The target was a polyketide cyclase / dehydrase and lipid transport protein from Cyanidiaceae.

Target sequence: MPTATYSTLIHADFDDIWGMLLDKVQQPQKWMPGVERVELSEVGASNPSSNSEKWERCVWFQDGSLVRERITIDEANRAIVVEPLNDQRYTGYVSTVLLRCPVAGHALGAHVLVRTLDFRAKRRLTDEEIAQGEVMASKVKESILALKYEAESHEEGGG

Starting minibinder sequence: VEILGVFPLRYRRRTDDGEIEDVTVVTIILYDDDDDDDDVIIPITIIFDSNGNIRVYYNDPIRRRRRR

Computed backbone of the complex, before any changes:
């Protein structure tokens, strides 16, 4: 049962960081190799008192494979939750939460980005599938550091 | 400001409906040494329910006067 969480500080404009996170959801072909086609369909607002949006994202790869995911965008908490819909091995989620710097007086702040992978097996897994799950969990740190470095480089270059 | 630690904990609890759910609690400990007179520790708690829904709590900072 692969689980991992990692957090980092990002010294960048809060709204710029959030915009980058949304862009990665909406434009996965810019971030992932082998993407042929992307469709996003809004699944409908579930509660008008919530800022949470739900989407189904379909990503077609050049090798003919398809990844379907449910994406929840919680604007109030600045959280994005991605759930696999067509993975035969695992159920669960990867969440990314952006927290505003709690210390006043910083121009860019030191905002906290937290990424959590929390998967559960849907059936008995082979040893290879277990190892694949551990690799997925081990990459959470790399993914969040890549986000940090990208966001901070945009502040230097202005965009 | 720096992150001193990140402490995930997963446990099961009973909901008001009587169902059992898995809950993940992530505690993040921040340290702020920019104040010349005080060290400040700021704990943040994130609670994920079994669906990944999130609640965030900023706990009261802990201040210790720095000795020279």
């Amino acid at each position: 049962m692969p689980t991992a969480t990692y957090s980092t500080l990002i010294h960048a404009d809060f709204d710029d960081i959030w915009g980058m996170l949304l862009d990665k959801v909406q434009q996965p072909q810019k971030w992932m190799p082998g993407v042929e086609r992307v469709e996003l369909s809004e699944v409908g607002a579930s509660n008008p008192s919530s800022n949470s949006e739900k989407w189904e994202r379909c990503v077609w790869f050049q090798d003919g494979s398809l990844v379907r995911e449910r994406i929840t965008i919680d604007e109030a908490n600045r959280a994005i939750v991605v759930e696999p819909l067509n993975d035969q091995r695992y159920t669960g989620y990867v969440s990314t939460v952006l927290l505003r710097c709690p210390v006043a007086g910083h121009a860019l702040g030191a905002h906290v980005l937290v990424r959590t992978l929390d998967f559960r097996a849907k059936r008995r897994l082979t040893d290879e599938e277990i190892a694949q799950g551990e690799v997925m969990a081990s990459k959470v740190k790399e993914s969040i550091l890549a986000l940090k470095y990208e966001a901070e480089s945009h502040e230097e270059g202005g965009g | 400001v720096e992150i001193l630690g990140v402490f995930p904990l997963r446990y099961r609890r009973r909901t008001d409906d009587g169902e059992i759910e898995d809950v993940t609690v992530v505690t993040i400990i921040l340290y702020d040494d920019d104040d010349d007179d005080d060290d400040v520790i700021i704990p943040i708690t994130i609670i994920f329910d079994s669906n990944g829904n999130i609640r965030v709590y900023y706990n009261d900072p802990i201040r210790r006067r720095r000795r020279r």

All structures and binding outcomes were predicted in silico rather than measured.

## Candidate 1

Introducing I54V into the binder raised its predicted affinity. Ile54, on the binder's fourth strand, had rested against target Val97. The shorter valine instead met target Ala79 and formed a backbone hydrogen bond with target Asn77, perhaps because less bulk let the strand settle closer. Binder Val1 also gained contact with target His106. This variant became the parent sequence.

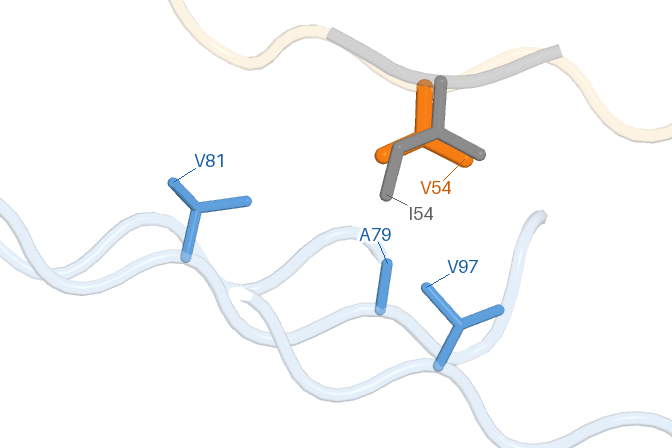
I54V near target Ala79, Val81 and Val97, with the old side chain gray, the new one orange and target residues blue. These views use one predicted model apiece and draw its polar contacts as dashes; the description keeps to bonds found in a majority of the models.

## Candidate 2

The I3Y/R10Y/D34H/G52Y variant was predicted to bind far less tightly than the parent sequence. Binder Ile3 had covered target Ser7, Thr8 and Leu9, while binder Arg10 formed a salt bridge with target Asp118 and binder Asp34 hydrogen-bonded to target His106. Binder Gly52 had only grazed the surface. The variant could not be placed reliably, and no single mutation could be blamed.

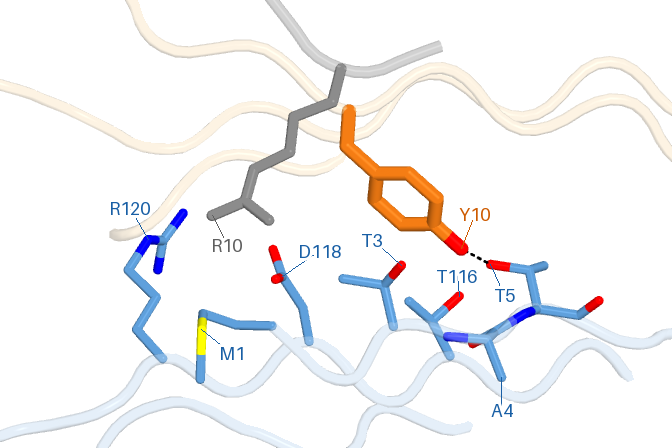
R10Y near target Thr3, Asp118 and Arg120.

## Candidate 3

Against the parent sequence, V6T lost heavily on predicted binding. Val6, on the binder's first strand, had only brushed target Thr5 and Ser7. Threonine is similar in size, yet no dependable binding mode emerged, which those faint contacts did not explain.

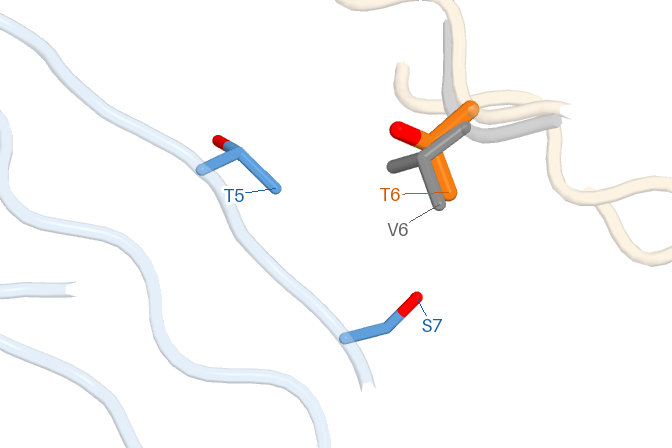
V6T superimposed on the parent pose, beside target Thr5 and Ser7.

## Candidate 4

Introducing D32S sharply lowered the predicted affinity. Asp32, in a binder loop, had leaned against target Val103. Serine shortened the side chain and removed its charge, and the binder's placement became uncertain.

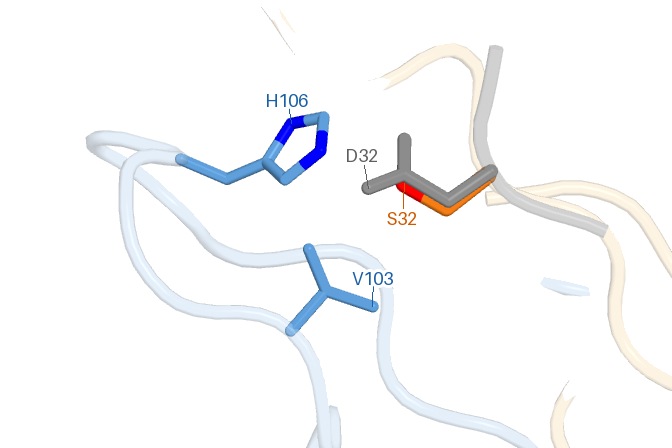
D32S superimposed on the parent pose, beside target Val103 and His106.

## Candidate 5

The modelled complex with the V26Q/I42M/F48L/Y58W variant was much weaker than that of the parent sequence. Binder Val26 had contacted target Thr5, and binder Phe48 had lain across target Tyr93, Ser95 and Val97. Binder Ile42 and Tyr58 had both met target Pro102, the tyrosine also hydrogen-bonding to the backbone of target Arg100. Altering three strands at once may have spoiled the fit, but no reliable structure emerged to show how.

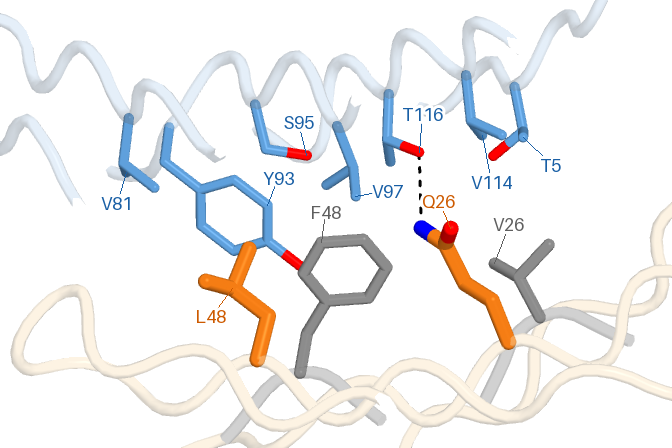
F48L and V26Q near target Thr5, Tyr93, Ser95 and Val97.

## Candidate 6

Relative to the parent sequence, D32L fell far behind in computed binding. Leucine might have suited the hydrophobic target Val103 that binder Asp32 touched, but again no convincing pose was found. Since both a small polar and a larger nonpolar replacement failed, the loop may have depended on aspartate's charge or shape.

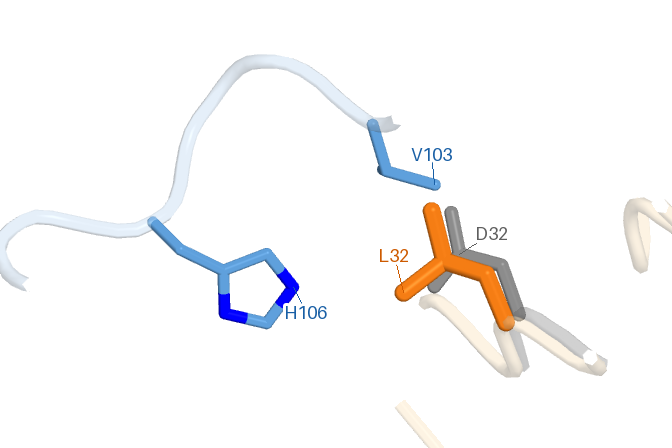
D32L superimposed on the parent pose, beside target Val103 and His106.

## Candidate 7

Introducing V56P reduced the expected affinity. On the binder's fourth strand, proline retained valine's contact with target Leu99 and added one with target Asn77. The cost may therefore have come from the backbone, since proline lacks an amide hydrogen and fits poorly within strands.

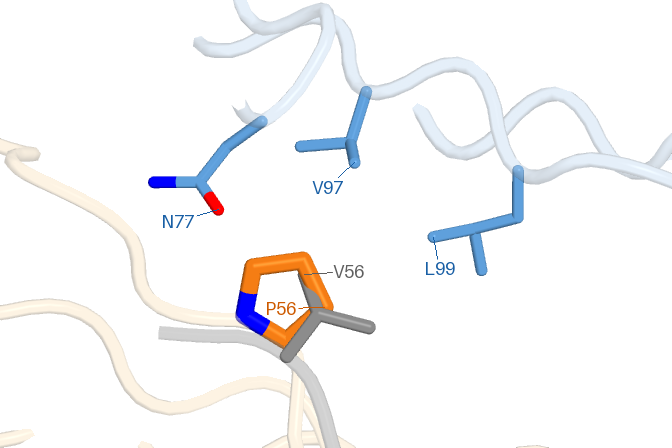
V56P near target Asn77, Val97 and Leu99.

## Candidate 8

The F48R variant was predicted to bind more tightly than the parent sequence. Phe48, on the binder's third strand, had offered only packing, against target Tyr93, Ser95 and Val97. Arginine stayed against Tyr93 while adding a salt bridge to target Glu83 and a hydrogen bond to target Thr91. The binder shifted, giving up contacts from its Val1, Thr24 and Leu30 to target His106, Asp118 and Val112, respectively. The new polar interactions apparently outweighed these losses, and F48R was kept.

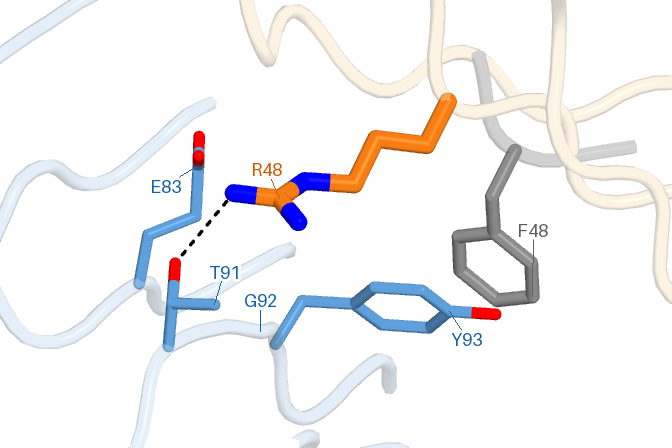
F48R near target Glu83, Thr91 and Tyr93, with the old binder superimposed on the new pose.

## Candidate 9

Against the parent sequence, Y58K lost by a wide margin in predicted binding. Tyr58, on the binder's fourth strand, had rested on target Asn77 and Leu99. With lysine in this background, the complex was too uncertain for its contacts to explain the loss.

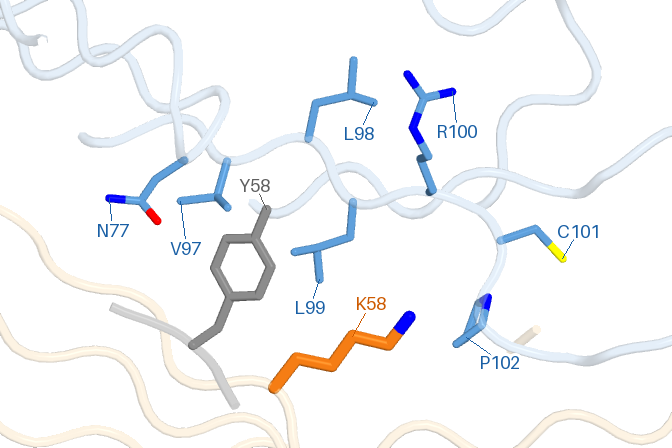
Y58K superimposed on the parent pose, near target Asn77, Leu98 and Leu99.

## Candidate 10

Introducing R48E and P61L lowered the computed affinity. The binder adopted a different pose, with its Glu48 against target Val103, and its loop residue 61 moved from target Pro102 to target Asp118. Reversing the charge that had paired with target Glu83 plausibly disfavored the earlier arrangement, although neither mutation was tested alone.

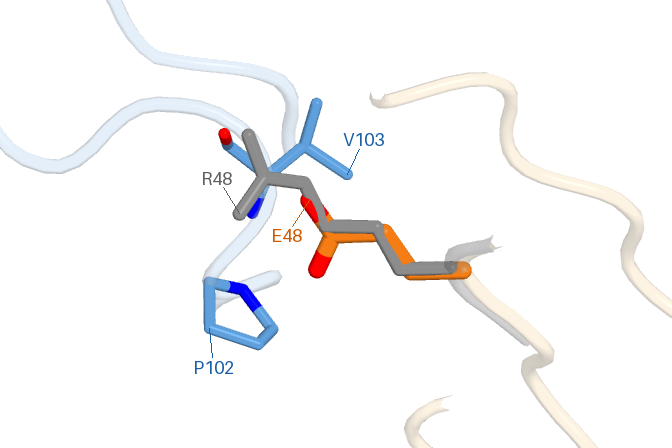
R48E near target Pro102 and Val103, with the old binder superimposed on the new pose.

## Candidate 11

The modelled complex with the R12Q variant was far weaker than that of the parent sequence. Neither side chain at this first-strand position touched the target consistently. The binder shifted, and its Thr24, Leu30 and Val56 gained contacts with target Asp118, Val112 and Leu99, respectively, leaving the loss unexplained.

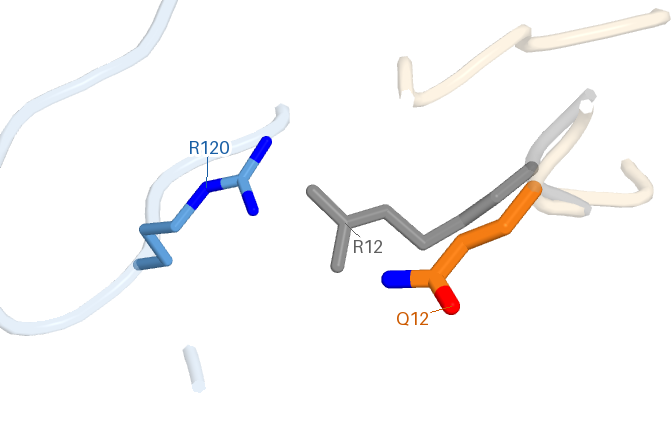
R12Q near target Arg120.

## Candidate 12

Compared with the parent sequence, G52I fared much worse in predicted binding. Gly52, on the binder's fourth strand, had skimmed target Arg70 and Glu83, whereas isoleucine pressed against target Thr72, Val81 and Glu83. The pose moved, and binder Thr24 and Arg48 gained hydrogen bonds to target Tyr93. Despite these additions, the extra bulk may have displaced the binder from a better fit.

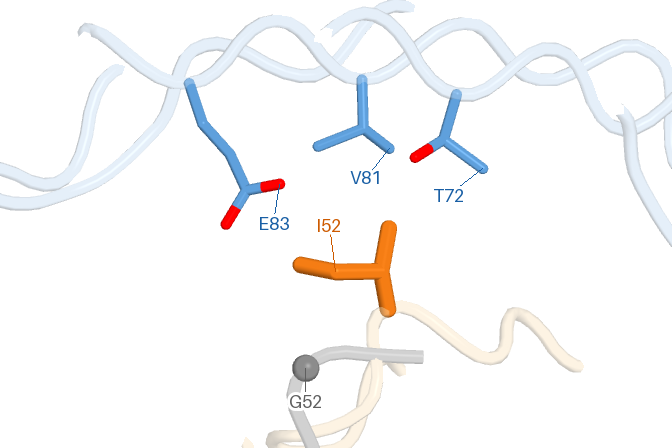
G52I near target Thr72, Val81 and Glu83, with the old binder superimposed on the new pose.

## Candidate 13

Introducing I28V and I44L increased the predicted affinity. On the binder's second strand, shortening residue 28 loosened its contact with target Val114. On the third, residue 44 kept target Val114 and exchanged target Leu99 for Val97. Binder Leu30 also regained target Val112. The pair may have improved the fit on this hydrophobic patch, and both were carried forward.

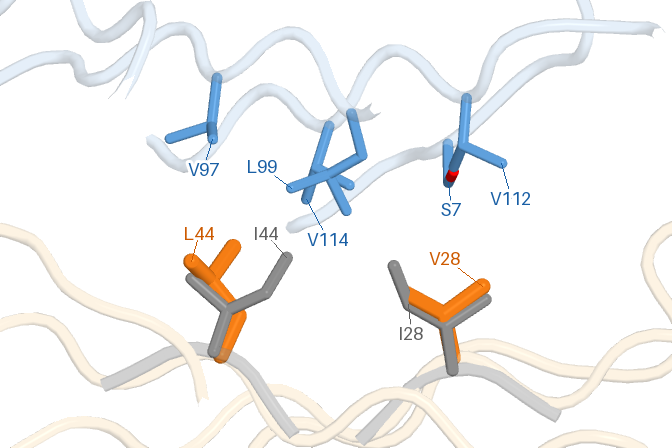
I44L and I28V near target Val97, Leu99, Val112 and Val114.

## Candidate 14

The Y58K variant of the updated parent sequence was predicted to bind more tightly than that parent. Binder Tyr58 had by then contacted only target Leu99. Lysine lay along target Asn77 and Leu99 and hydrogen-bonded to the backbones of target Asn77 and Leu98, as suits a flexible chain ending in an amine. The same mutation had failed in candidate 9, so I28V and I44L, the only intervening changes, presumably allowed this fit. Y58K was retained.

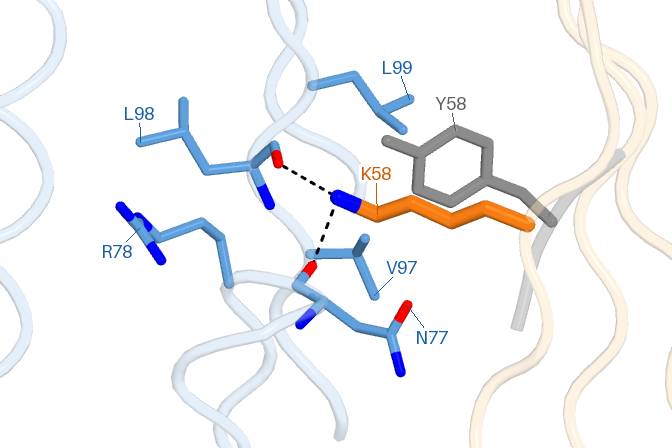
Y58K near target Asn77, Leu98 and Leu99.

## Candidate 15

Against the parent sequence, V1P/V6T/D60R/R67Q came out ahead in computed binding. Binder Pro1 nestled against target Leu9, Val103, His106 and Ala110, which valine had only grazed. Binder Thr6 kept valine's packing against target Ser7 and added a hydrogen bond to it. Binder loop positions 60 and 67 made no lasting contact before or after. All four mutations were kept, but none could be credited individually, and V6T alone had been strongly unfavorable in an earlier background.

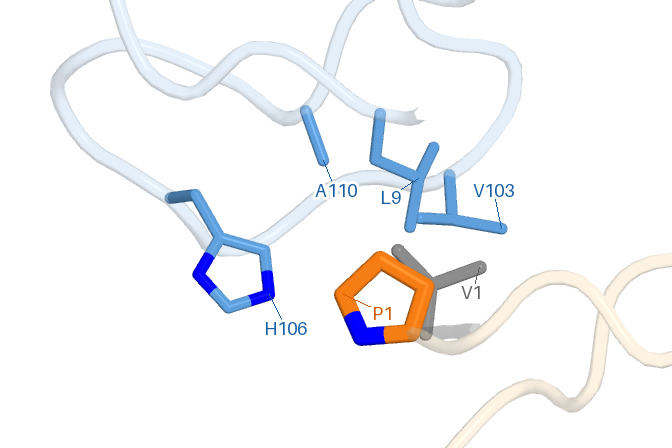
V1P near target Leu9, Val103, His106 and Ala110.

## Candidate 16

Introducing Y57K left the predicted affinity about the same. Neither tyrosine nor lysine at this position on the binder's fourth strand engaged the target steadily, consistent with the neutral result. The mutation was not adopted.

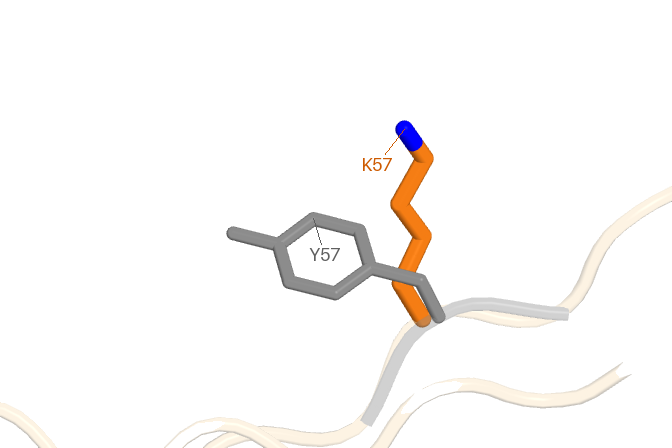
Y57K, with no target residue close enough to be drawn.

## Candidate 17

The modelled complex with the I3D/D34E/K58N/R63N variant was much weaker than that of the parent sequence. Binder Asp3 lost isoleucine's contacts with target Ser7, Thr8 and Leu9, and binder Asn58 kept lysine's packing but not its hydrogen bonds. Binder positions 34 and 63 had little or no contact in either form. Binder Glu2 and Leu4 picked up contacts on the target's Ser7 to Leu9 stretch, but binder Pro1 left target His106 and Ala110, and binder Asp32 left target Val103. Charge at position 3 and shorter reach at position 58 were plausible causes, though neither was isolated.

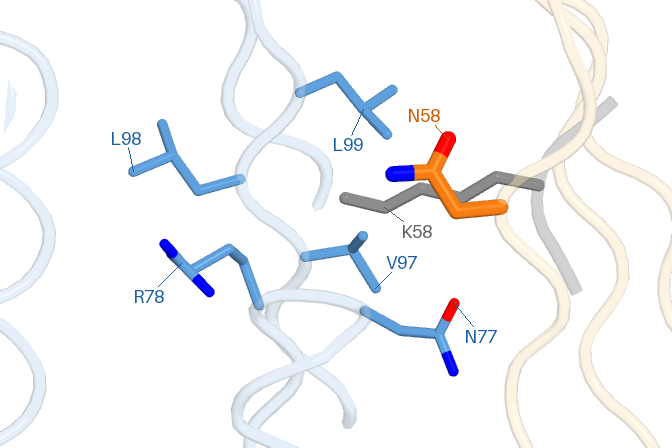
K58N near target Asn77, Leu98 and Leu99.

## Candidate 18

Against the parent sequence, T15D roughly tied on predicted binding. This position on the binder's first strand had no persistent target contact with either side chain, so the added charge probably went unfelt. The parent sequence was left unchanged.

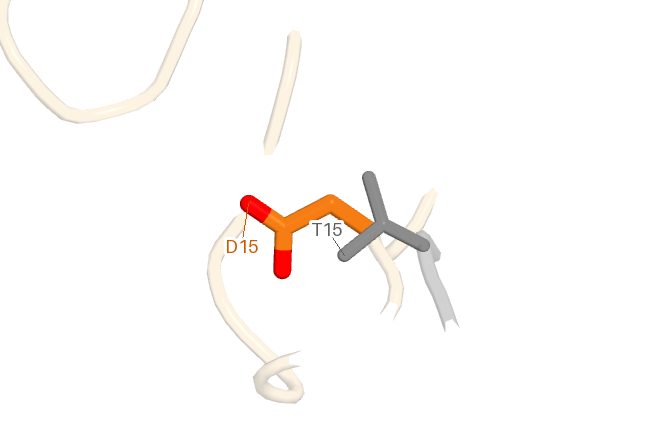
T15D, with no target residue close enough to be drawn.

## Final design and target preferences

Candidate 15 was the best design, with far better predicted binding than the start and a confidently modelled interface. It carried V1P, V6T, I28V, I44L, F48R, I54V, Y58K, D60R and R67Q.

Final sequence: PEILGTFPLRYRRRTDDGEIEDVTVVTVILYDDDDDDDDVIIPLTIIRDSNGNVRVYKNRPIRRRRQR

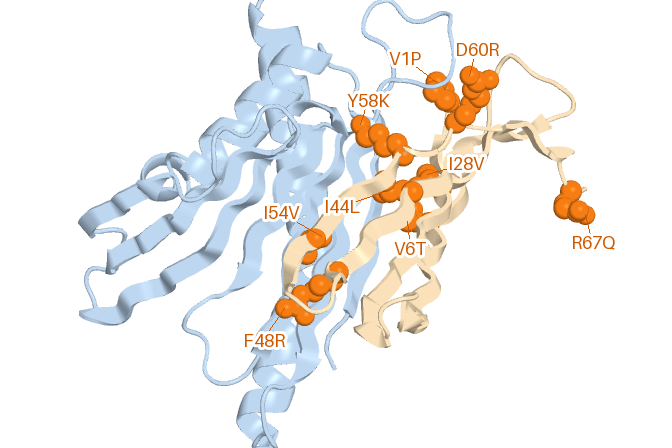
The final complex, with the target pale blue, the binder pale orange and side chains that differ from the start as orange spheres.

The predictions favored an aliphatic core, with binder Leu44, Ile46, Val54 and Val56 covering target Ala79, Val81, Tyr93, Val97 and Val114. Binder Pro1, Ile3, Leu30 and Ile42 extended this nonpolar packing around target Leu9, Pro102 and Val103. Long, basic side chains were favored at the polar sites: binder Arg10 paired with target Asp118, binder Lys58 reached the target backbone at Asn77 and Leu98, and binder Arg48 met target Thr91 and Tyr93, although its earlier salt bridge did not persist. Binder Thr6 and Asp22 complemented target Ser7 and Arg120, respectively.

In the binder, the predictions disfavored proline at position 56, isoleucine in place of Gly52, and the tested replacements of Asp32 and Arg12. Acidic residues at positions 3 and 48 appeared only in losing combinations. Lys58 and Thr6 were favored only alongside other mutations, so the predictions supported judging each side chain within its sequence background.